The binding site on large ribosomal subunit protein bL17 posed a problem of mixed chemistry: a helical patch of methionine, alanine and phenylalanine, bordered by amides and charges of both signs. A binder had to cover the nonpolar surface while accommodating its polar rim.

Target sequence: MPGTRKLGRTSDQRKAMLRAMVTFLLENGKIETTVTRAKEVAAMTEKMITLGKSSELHSKRQVFAYVTKEAVAKKLFDEIAPKYADRKGGYTKIIKIGPRRGDAAEMAIIQLV

Starting minibinder, 63 residues: PLSPEERAARLMEIAKGLPPKDIAGLTRVVTIAFHHAEETDDPELFATLLEIVRIAQDKLKQN

In silico complex, binder last:
């Protein structure tokens, strides 16, 4: 594999992974991952929910560009974000569940509140 | 020990074979698939692992 451009490929995969996790969380209401990744997923999911509360075209473009499944993006605007109309943030909760076997990474569950 | 590709192939078989009502099994498949996707630099293996997530997610949605 190429040695001199690893950052670009790794960065693209990392972004695709985050998008997939955020999309999964929005669709299923919870996801399990490492604590470090959970914090990143939670922050981006809350950003998506905030955008989902807006009726502006720019907000819709940002959500549909980021969320990997069109049906989930529609669900965000139609079902998920309206639940939080009266709340200013704090749309997710991270529950630490301890280390996993193998590499002992600290694991967490992220839930939509 | 199984290679990363063999593990992904077995995980794919599990995802395809699990009934939609097996919520715990499908959720575990998603967790494992994301874990392996986080660790690989191989674009083809990464895409396979995300396809496994998609299959499991579509079944979970039936509940």
């Amino acid at each position: 594999m190429p040695g001199t451009r690893k950052l670009g490929r790794t960065s693209d995969q990392r972004k695709a992974m985050l998008r997939a996790m955020v999309t999964f969380l929005l669709e299923n209401g919870k996801i399990e991952t490492t604590v470090t990744r959970a914090k990143e997923v939670a922050a981006m999911t809350e950003k998506m929910i905030t955008l989902g509360k807006s009726s502006e075209l720019h907000s819709k473009r940002q959500v549909f560009a980021y969320v990997t499944k069109e049906a989930v993006a529609k669900k965000l605007f139609d079902e998920i974000a309206p639940k939080y109309a009266d709340r200013k943030g704090g749309y997710t909760k991270i529950i630490k569940i301890g280390p996993r076997r193998g590499d002992a990474a600290e694991m967490a569950i992220i839930q939509l509140v | 020990p199984l290679s990363p590709e063999e593990r992904a192939a077995r995980l794919m078989e599990i995802a395809k074979g699990l009934p939609p009502k097996d919520i715990a099994g499908l959720t575990r498949v998603v967790t494992i698939a994301f874990h392996h996707a986080e660790e690989t630099d191989d674009p083809e293996l990464f895409a396979t692992l995300l396809e496994i997530v998609r299959i499991a997610q579509d079944k979970l949605k039936q509940n």

All structures and effects on binding came from a computational model's assessment of the interface, and none was measured. Each variant was built on and compared with the reference, the best design up to that point. Substitutions always refer to the binder.

## Variant 1: P43Y

P43, in helix 3, only grazed target Q13. P43Y probably impaired binding severely, according to the prediction. No reliable pose emerged, so the cause was unclear; tyrosine may have been too bulky, or proline's rigid backbone may have helped start the helix.

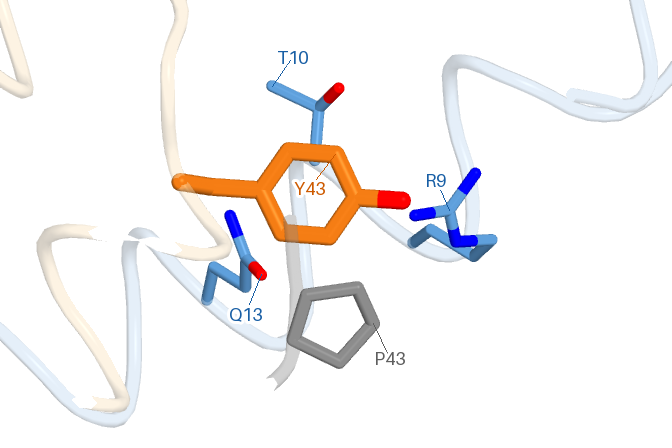
P43Y laid onto the reference pose near target R9, T10 and Q13, with the old side chain gray, the new one orange and target residues blue. Only one of the repeated predictions is pictured each time, with dashes for its possible hydrogen bonds; the discussion ignores those that don't recur across predictions.

## Variant 2: Q57S

Q57, in helix 3, lay against target F24 and E27 and hydrogen-bonded to the latter. Note re Q57S: predicted affinity improved greatly. Serine kept the F24 contact and the E27 bond and added a hydrogen bond to target N28, while binder K61 stopped packing against E27. The short hydroxyl side chain seemingly fitted this polar edge better. Q57S was carried forward.

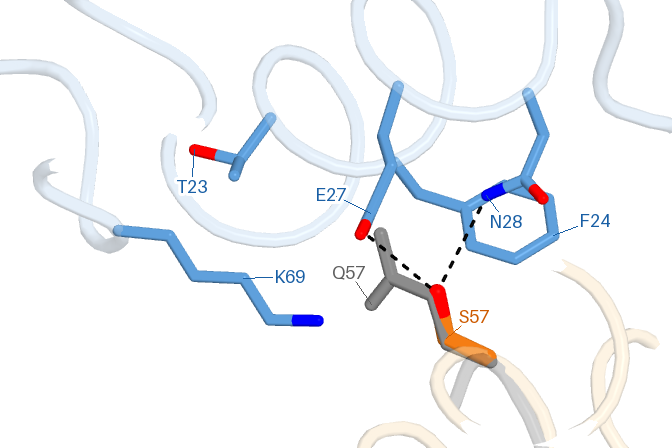
Q57S with target T23, F24, E27, N28 and K69.

## Variant 3: T27F

T27, in helix 2, had no persistent contact with the target. Adding T27F was expected to make binding much weaker. The binder could not be placed with confidence, leaving no contacts to explain the loss.

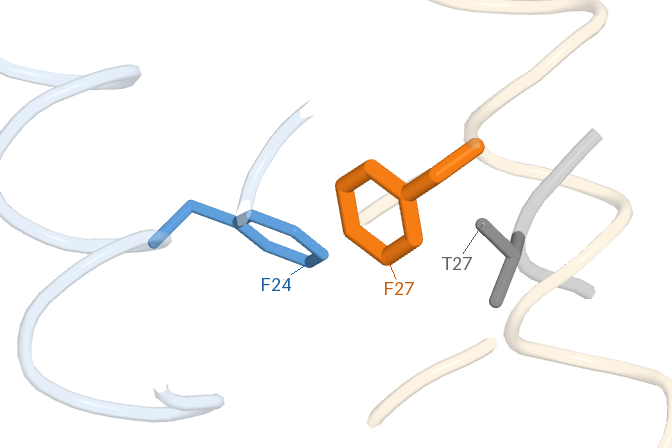
T27F laid onto the reference pose beside target F24.

## Variant 4: F46T

F46, in helix 3, covered target Q13, A16 and M17. F46T probably impaired modelled binding heavily. Threonine only brushed Q13, and binder T40 lost its backbone hydrogen bond to that residue. New contacts from binder E38 and L50 did not compensate, suggesting that this patch needed the ring's broad nonpolar face.

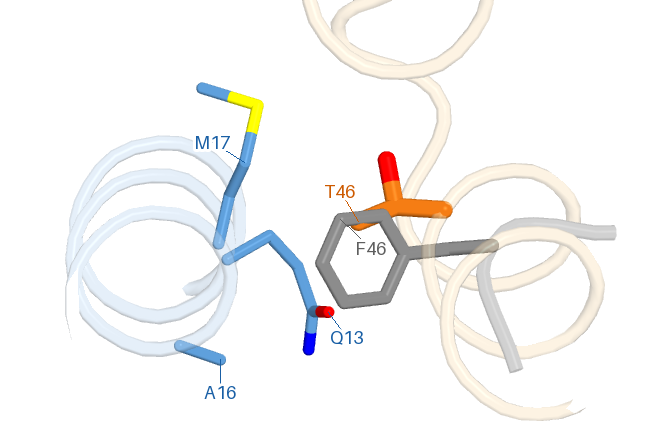
F46T with target Q13, A16 and M17.

## Variant 5: H35V and D42Y

H35, in helix 2, rested against target R100 and hydrogen-bonded to it, while loop residue D42 skimmed target Q13. Note re H35V with D42Y: computed affinity fell sharply. There was no dependable pose. Valine's side chain cannot hydrogen-bond to arginine, but either substitution could have been responsible.

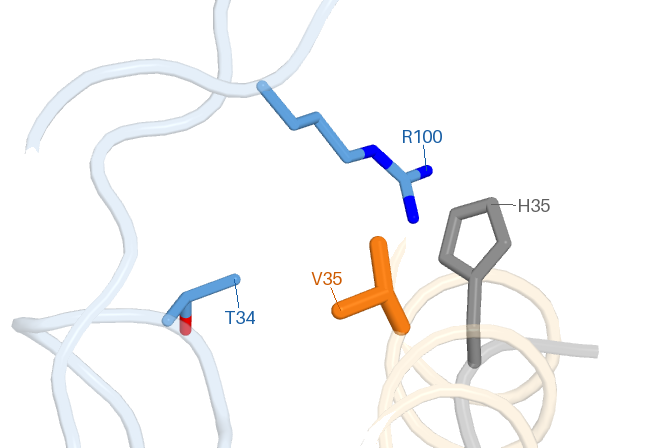
H35V with target T34 and R100.

## Variant 6: F34V

F34, in helix 2, sat among target M17, A20, M21, F24 and I31. Adding F34V was predicted to make binding far weaker. The model found no convincing complex, plausibly because valine, though hydrophobic, was too small to fill this space.

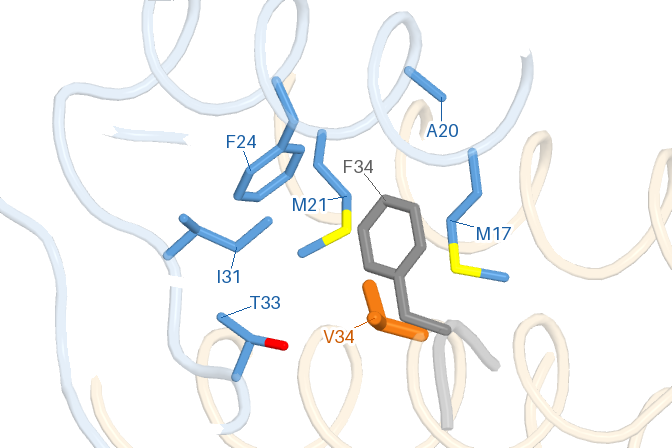
F34V with target M17, A20, M21, F24 and I31.

## Variant 7: D41H

D41, in the loop between helices 2 and 3, hydrogen-bonded to target T10. D41H probably impaired binding, as modelled. Histidine lost that bond and only grazed target Q13, so the compact carboxylate may have been the better partner for the threonine hydroxyl.

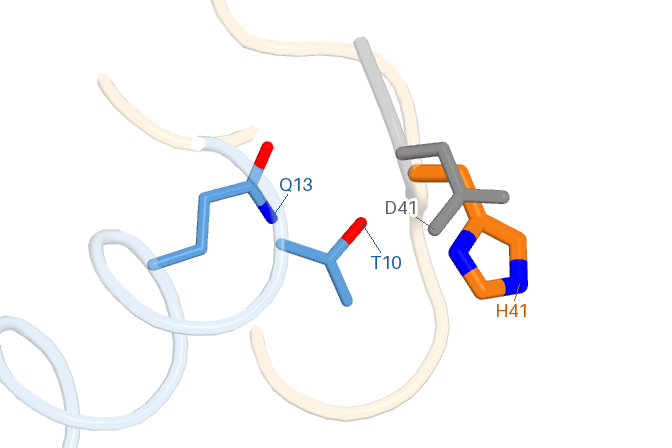
D41H with target T10 and Q13.

## Variant 8: H35L and R54W

H35 engaged target R100, and R54, in helix 3, lightly touched target K69. Note re H35L with R54W: predicted affinity dropped steeply. No trustworthy pose resulted. This second nonpolar replacement of H35 was consistent with R100 needing a polar partner, although the bulky tryptophan could also have been the cause.

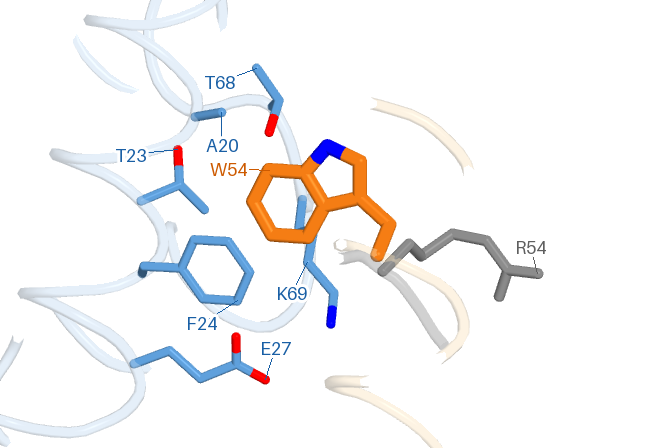
R54W with nearby target residues, including F24, E27 and K69.

## Variant 9: T27F and L49Y

Neither T27 nor L49, in helix 3, made lasting contact with the target. Adding T27F and L49Y was expected to make binding much tighter. F27 settled against target F24, N28 and K30, plausibly extending the buried surface, while Y49 made no regular contact.

T27F alone had fared badly on the same reference, so its value apparently depended on L49Y. The contacts did not explain why, and L49Y was never tried alone. Both were carried forward alongside Q57S.

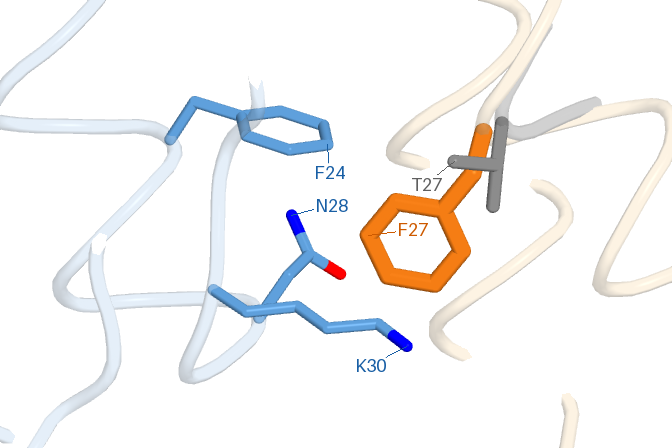
T27F with target F24, N28 and K30.

## Variant 10: R54Y and S57T

R54 just reached target K69; S57 touched target F24 and hydrogen-bonded to target E27 and N28. The pair probably impaired binding, by the model's estimate. Y54 leaned on K69, which lost its salt bridge to binder D58, and T57 lay against F24 and E27 without either hydrogen bond. Trading polar bonds for packing may have been costly, but the substitutions were not separated.

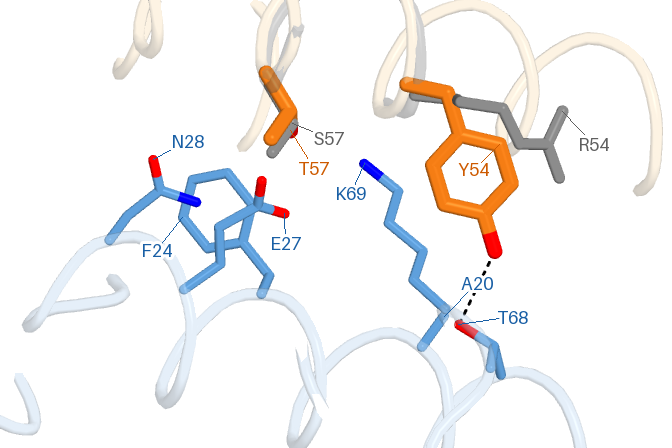
S57T and R54Y with target F24, E27, N28 and K69.

## Variant 11: F46S and L60R

F46 covered target Q13, A16 and M17, and L60, late in helix 3, met target F24 and N28. Note re F46S with L60R: modelled affinity weakened greatly. S46 retained only Q13, while R60 hydrogen-bonded to N28 but left F24. Both gave up nonpolar contact, which likely outweighed extra packing by binder F27 and L50.

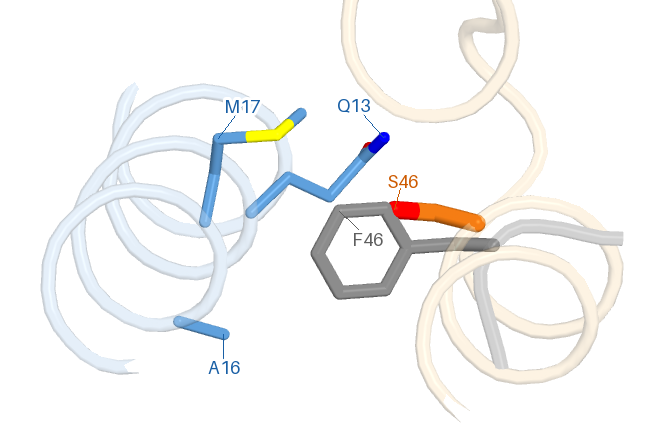
F46S with target Q13, A16 and M17.

## Variant 12: H35E

H35 still packed against and hydrogen-bonded to target R100. Adding H35E was predicted to leave binding about the same. Glutamate formed a salt bridge with R100, apparently an even exchange of polar interactions. The reference kept H35.

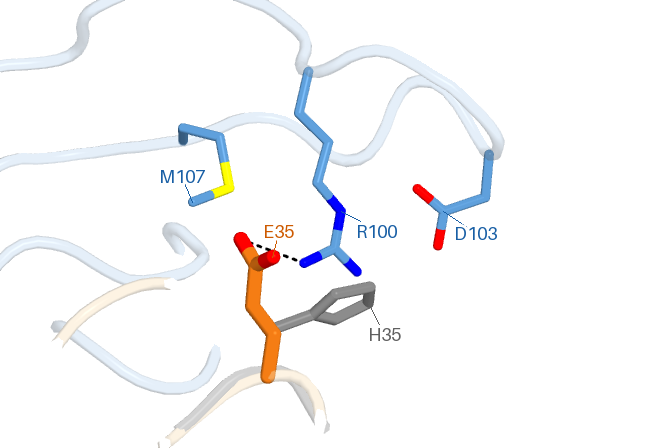
H35E with target R100, D103 and M107.

## Variant 13: E13R and E44D

E13, in helix 1, and E44, in helix 3, had no sustained target contacts. E13R with E44D probably made little difference to computed binding. Neither new residue engaged the target, which would explain why even a charge reversal was tolerated. Neither was retained.

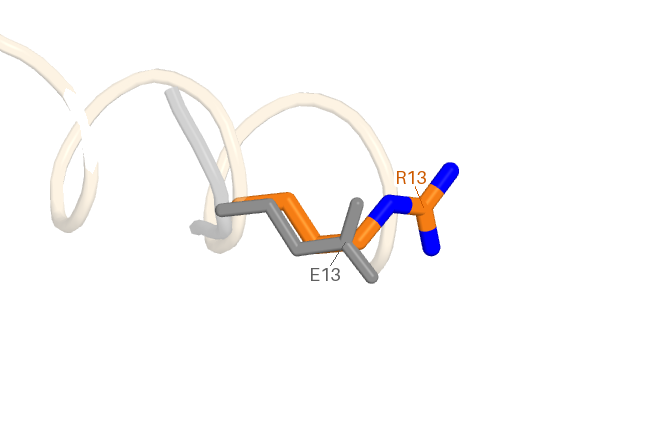
E13R, with no target residue close enough to draw.

## Variant 14: F46M and K61I

F46 lay over target Q13, A16 and M17, while K61, in helix 3, only brushed target E27. Note re F46M with K61I: predicted affinity was far lower. The pose became uncertain. Flexible methionine may have been a poor stand-in for a flat ring, though K61I could have contributed.

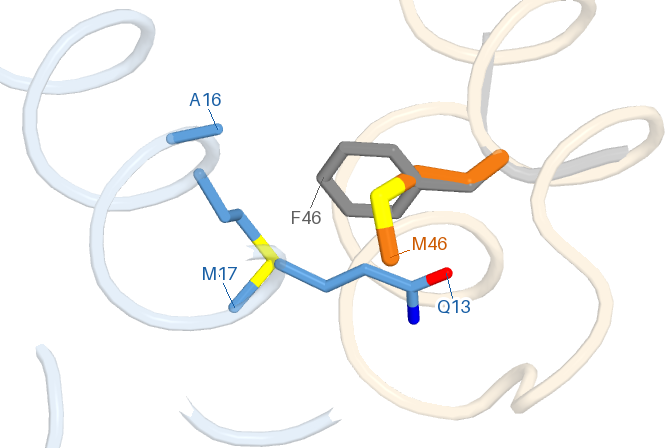
F46M laid onto the reference pose with target Q13, A16 and M17.

## Variant 15: D41T and D58P

In this reference D41 only skimmed target Q13; D58, in helix 3, formed a salt bridge with target K69 and sat near the like charge of target E27. Adding D41T and D58P was expected to make binding much weaker. T41 remained marginal, P58 scarcely reached either partner, and binder K61 regained packing against E27. The lost salt bridge and proline's tendency to disrupt helices were plausible causes, though D58P was not isolated.

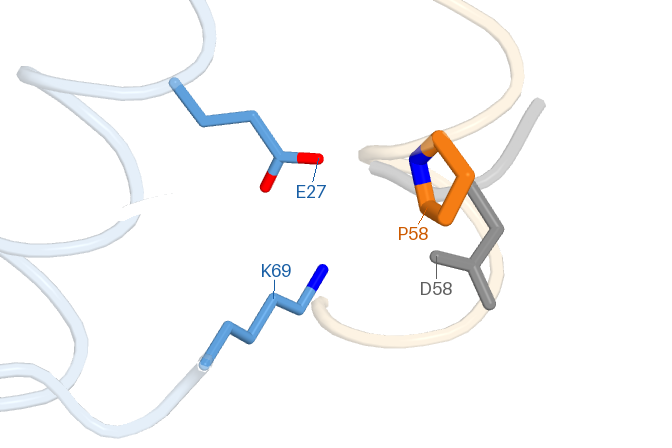
D58P with target E27 and K69.

## Variant 16: V30L

V30, in helix 2, pressed against target F24. V30L probably impaired binding severely, the model indicated. No reliable pose remained, hinting that this spot could not accommodate a slightly longer, differently branched side chain.

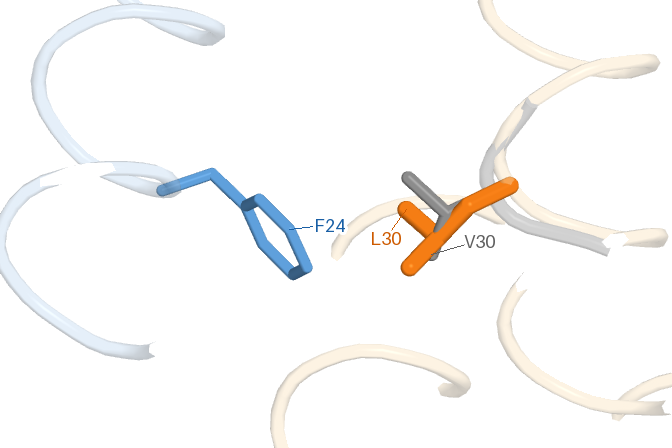
V30L beside target F24.

## Variant 17: F34I and F46Y

F34 contacted target M17, A20, M21, F24 and I31, and F46 contacted target Q13, A16 and M17. Note re F34I with F46Y: computed affinity declined greatly. The complex could not be modelled confidently. Isoleucine may have underfilled the central patch, as proposed for valine, and tyrosine's hydroxyl may have lacked a partner; their separate effects were unknown.

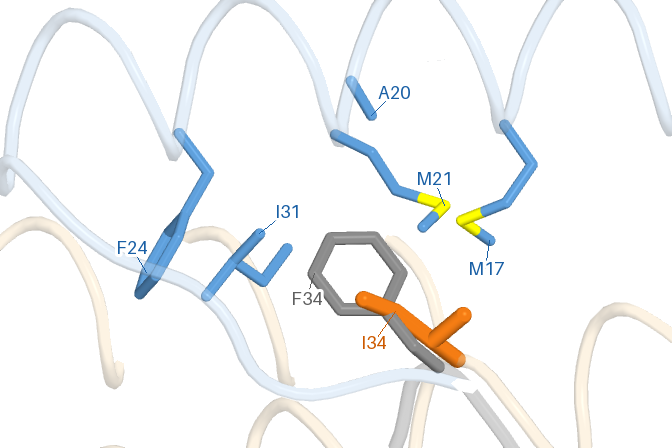
F34I with target M17, A20, M21, F24 and I31.

## Variant 18: V30W

V30 again had target F24 as its partner. Adding V30W was predicted to make binding far weaker. No credible pose was found. As with leucine, crowding beside F24 was a reasonable inference.

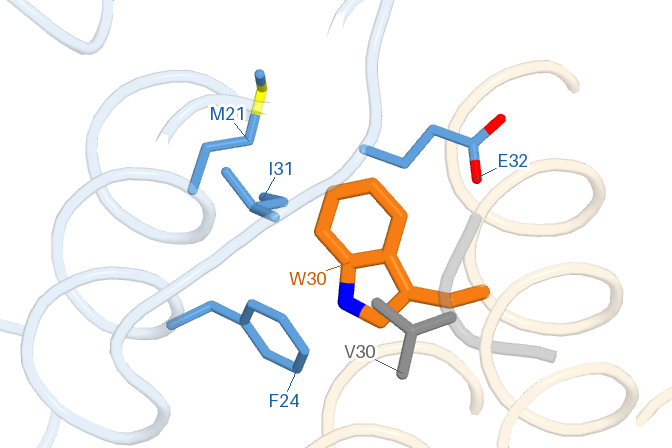
V30W with target M21, F24, I31 and E32.

## What the predictions favored

The best design was variant 9, carrying T27F, L49Y and Q57S, and it was predicted to bind far better than the start, with a confidently modelled interface.

Final sequence: PLSPEERAARLMEIAKGLPPKDIAGLFRVVTIAFHHAEETDDPELFATYLEIVRIASDKLKQN

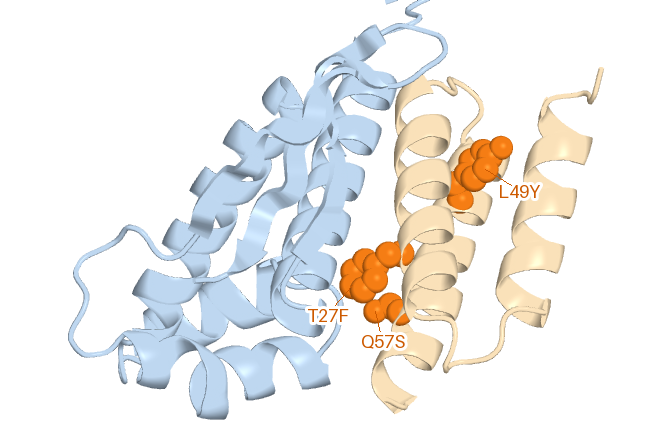
The final complex, with the target pale blue, the binder pale orange and side chains that differ from the start as orange spheres.

The predictions favored a closely fitted nonpolar core on binder helices 2 and 3: phenylalanine at 34 over target M17, A20, M21, F24 and I31, phenylalanine at 46 over target Q13, A16 and M17, and compact valine at 30 against target F24. Binder L50 and L60 added packing, and F27 was favored only together with Y49.

At the rim, they favored serine at binder position 57 for target E27 and N28, and histidine or glutamate at 35 for target R100. Keeping binder P43 and D41 was also preferred, as was, less certainly, D58 opposite target K69. The changes to avoid were smaller or nonaromatic residues at 34 and 46, larger ones at 30 and, judging only from paired substitutions, nonpolar residues at 35 and proline at 58.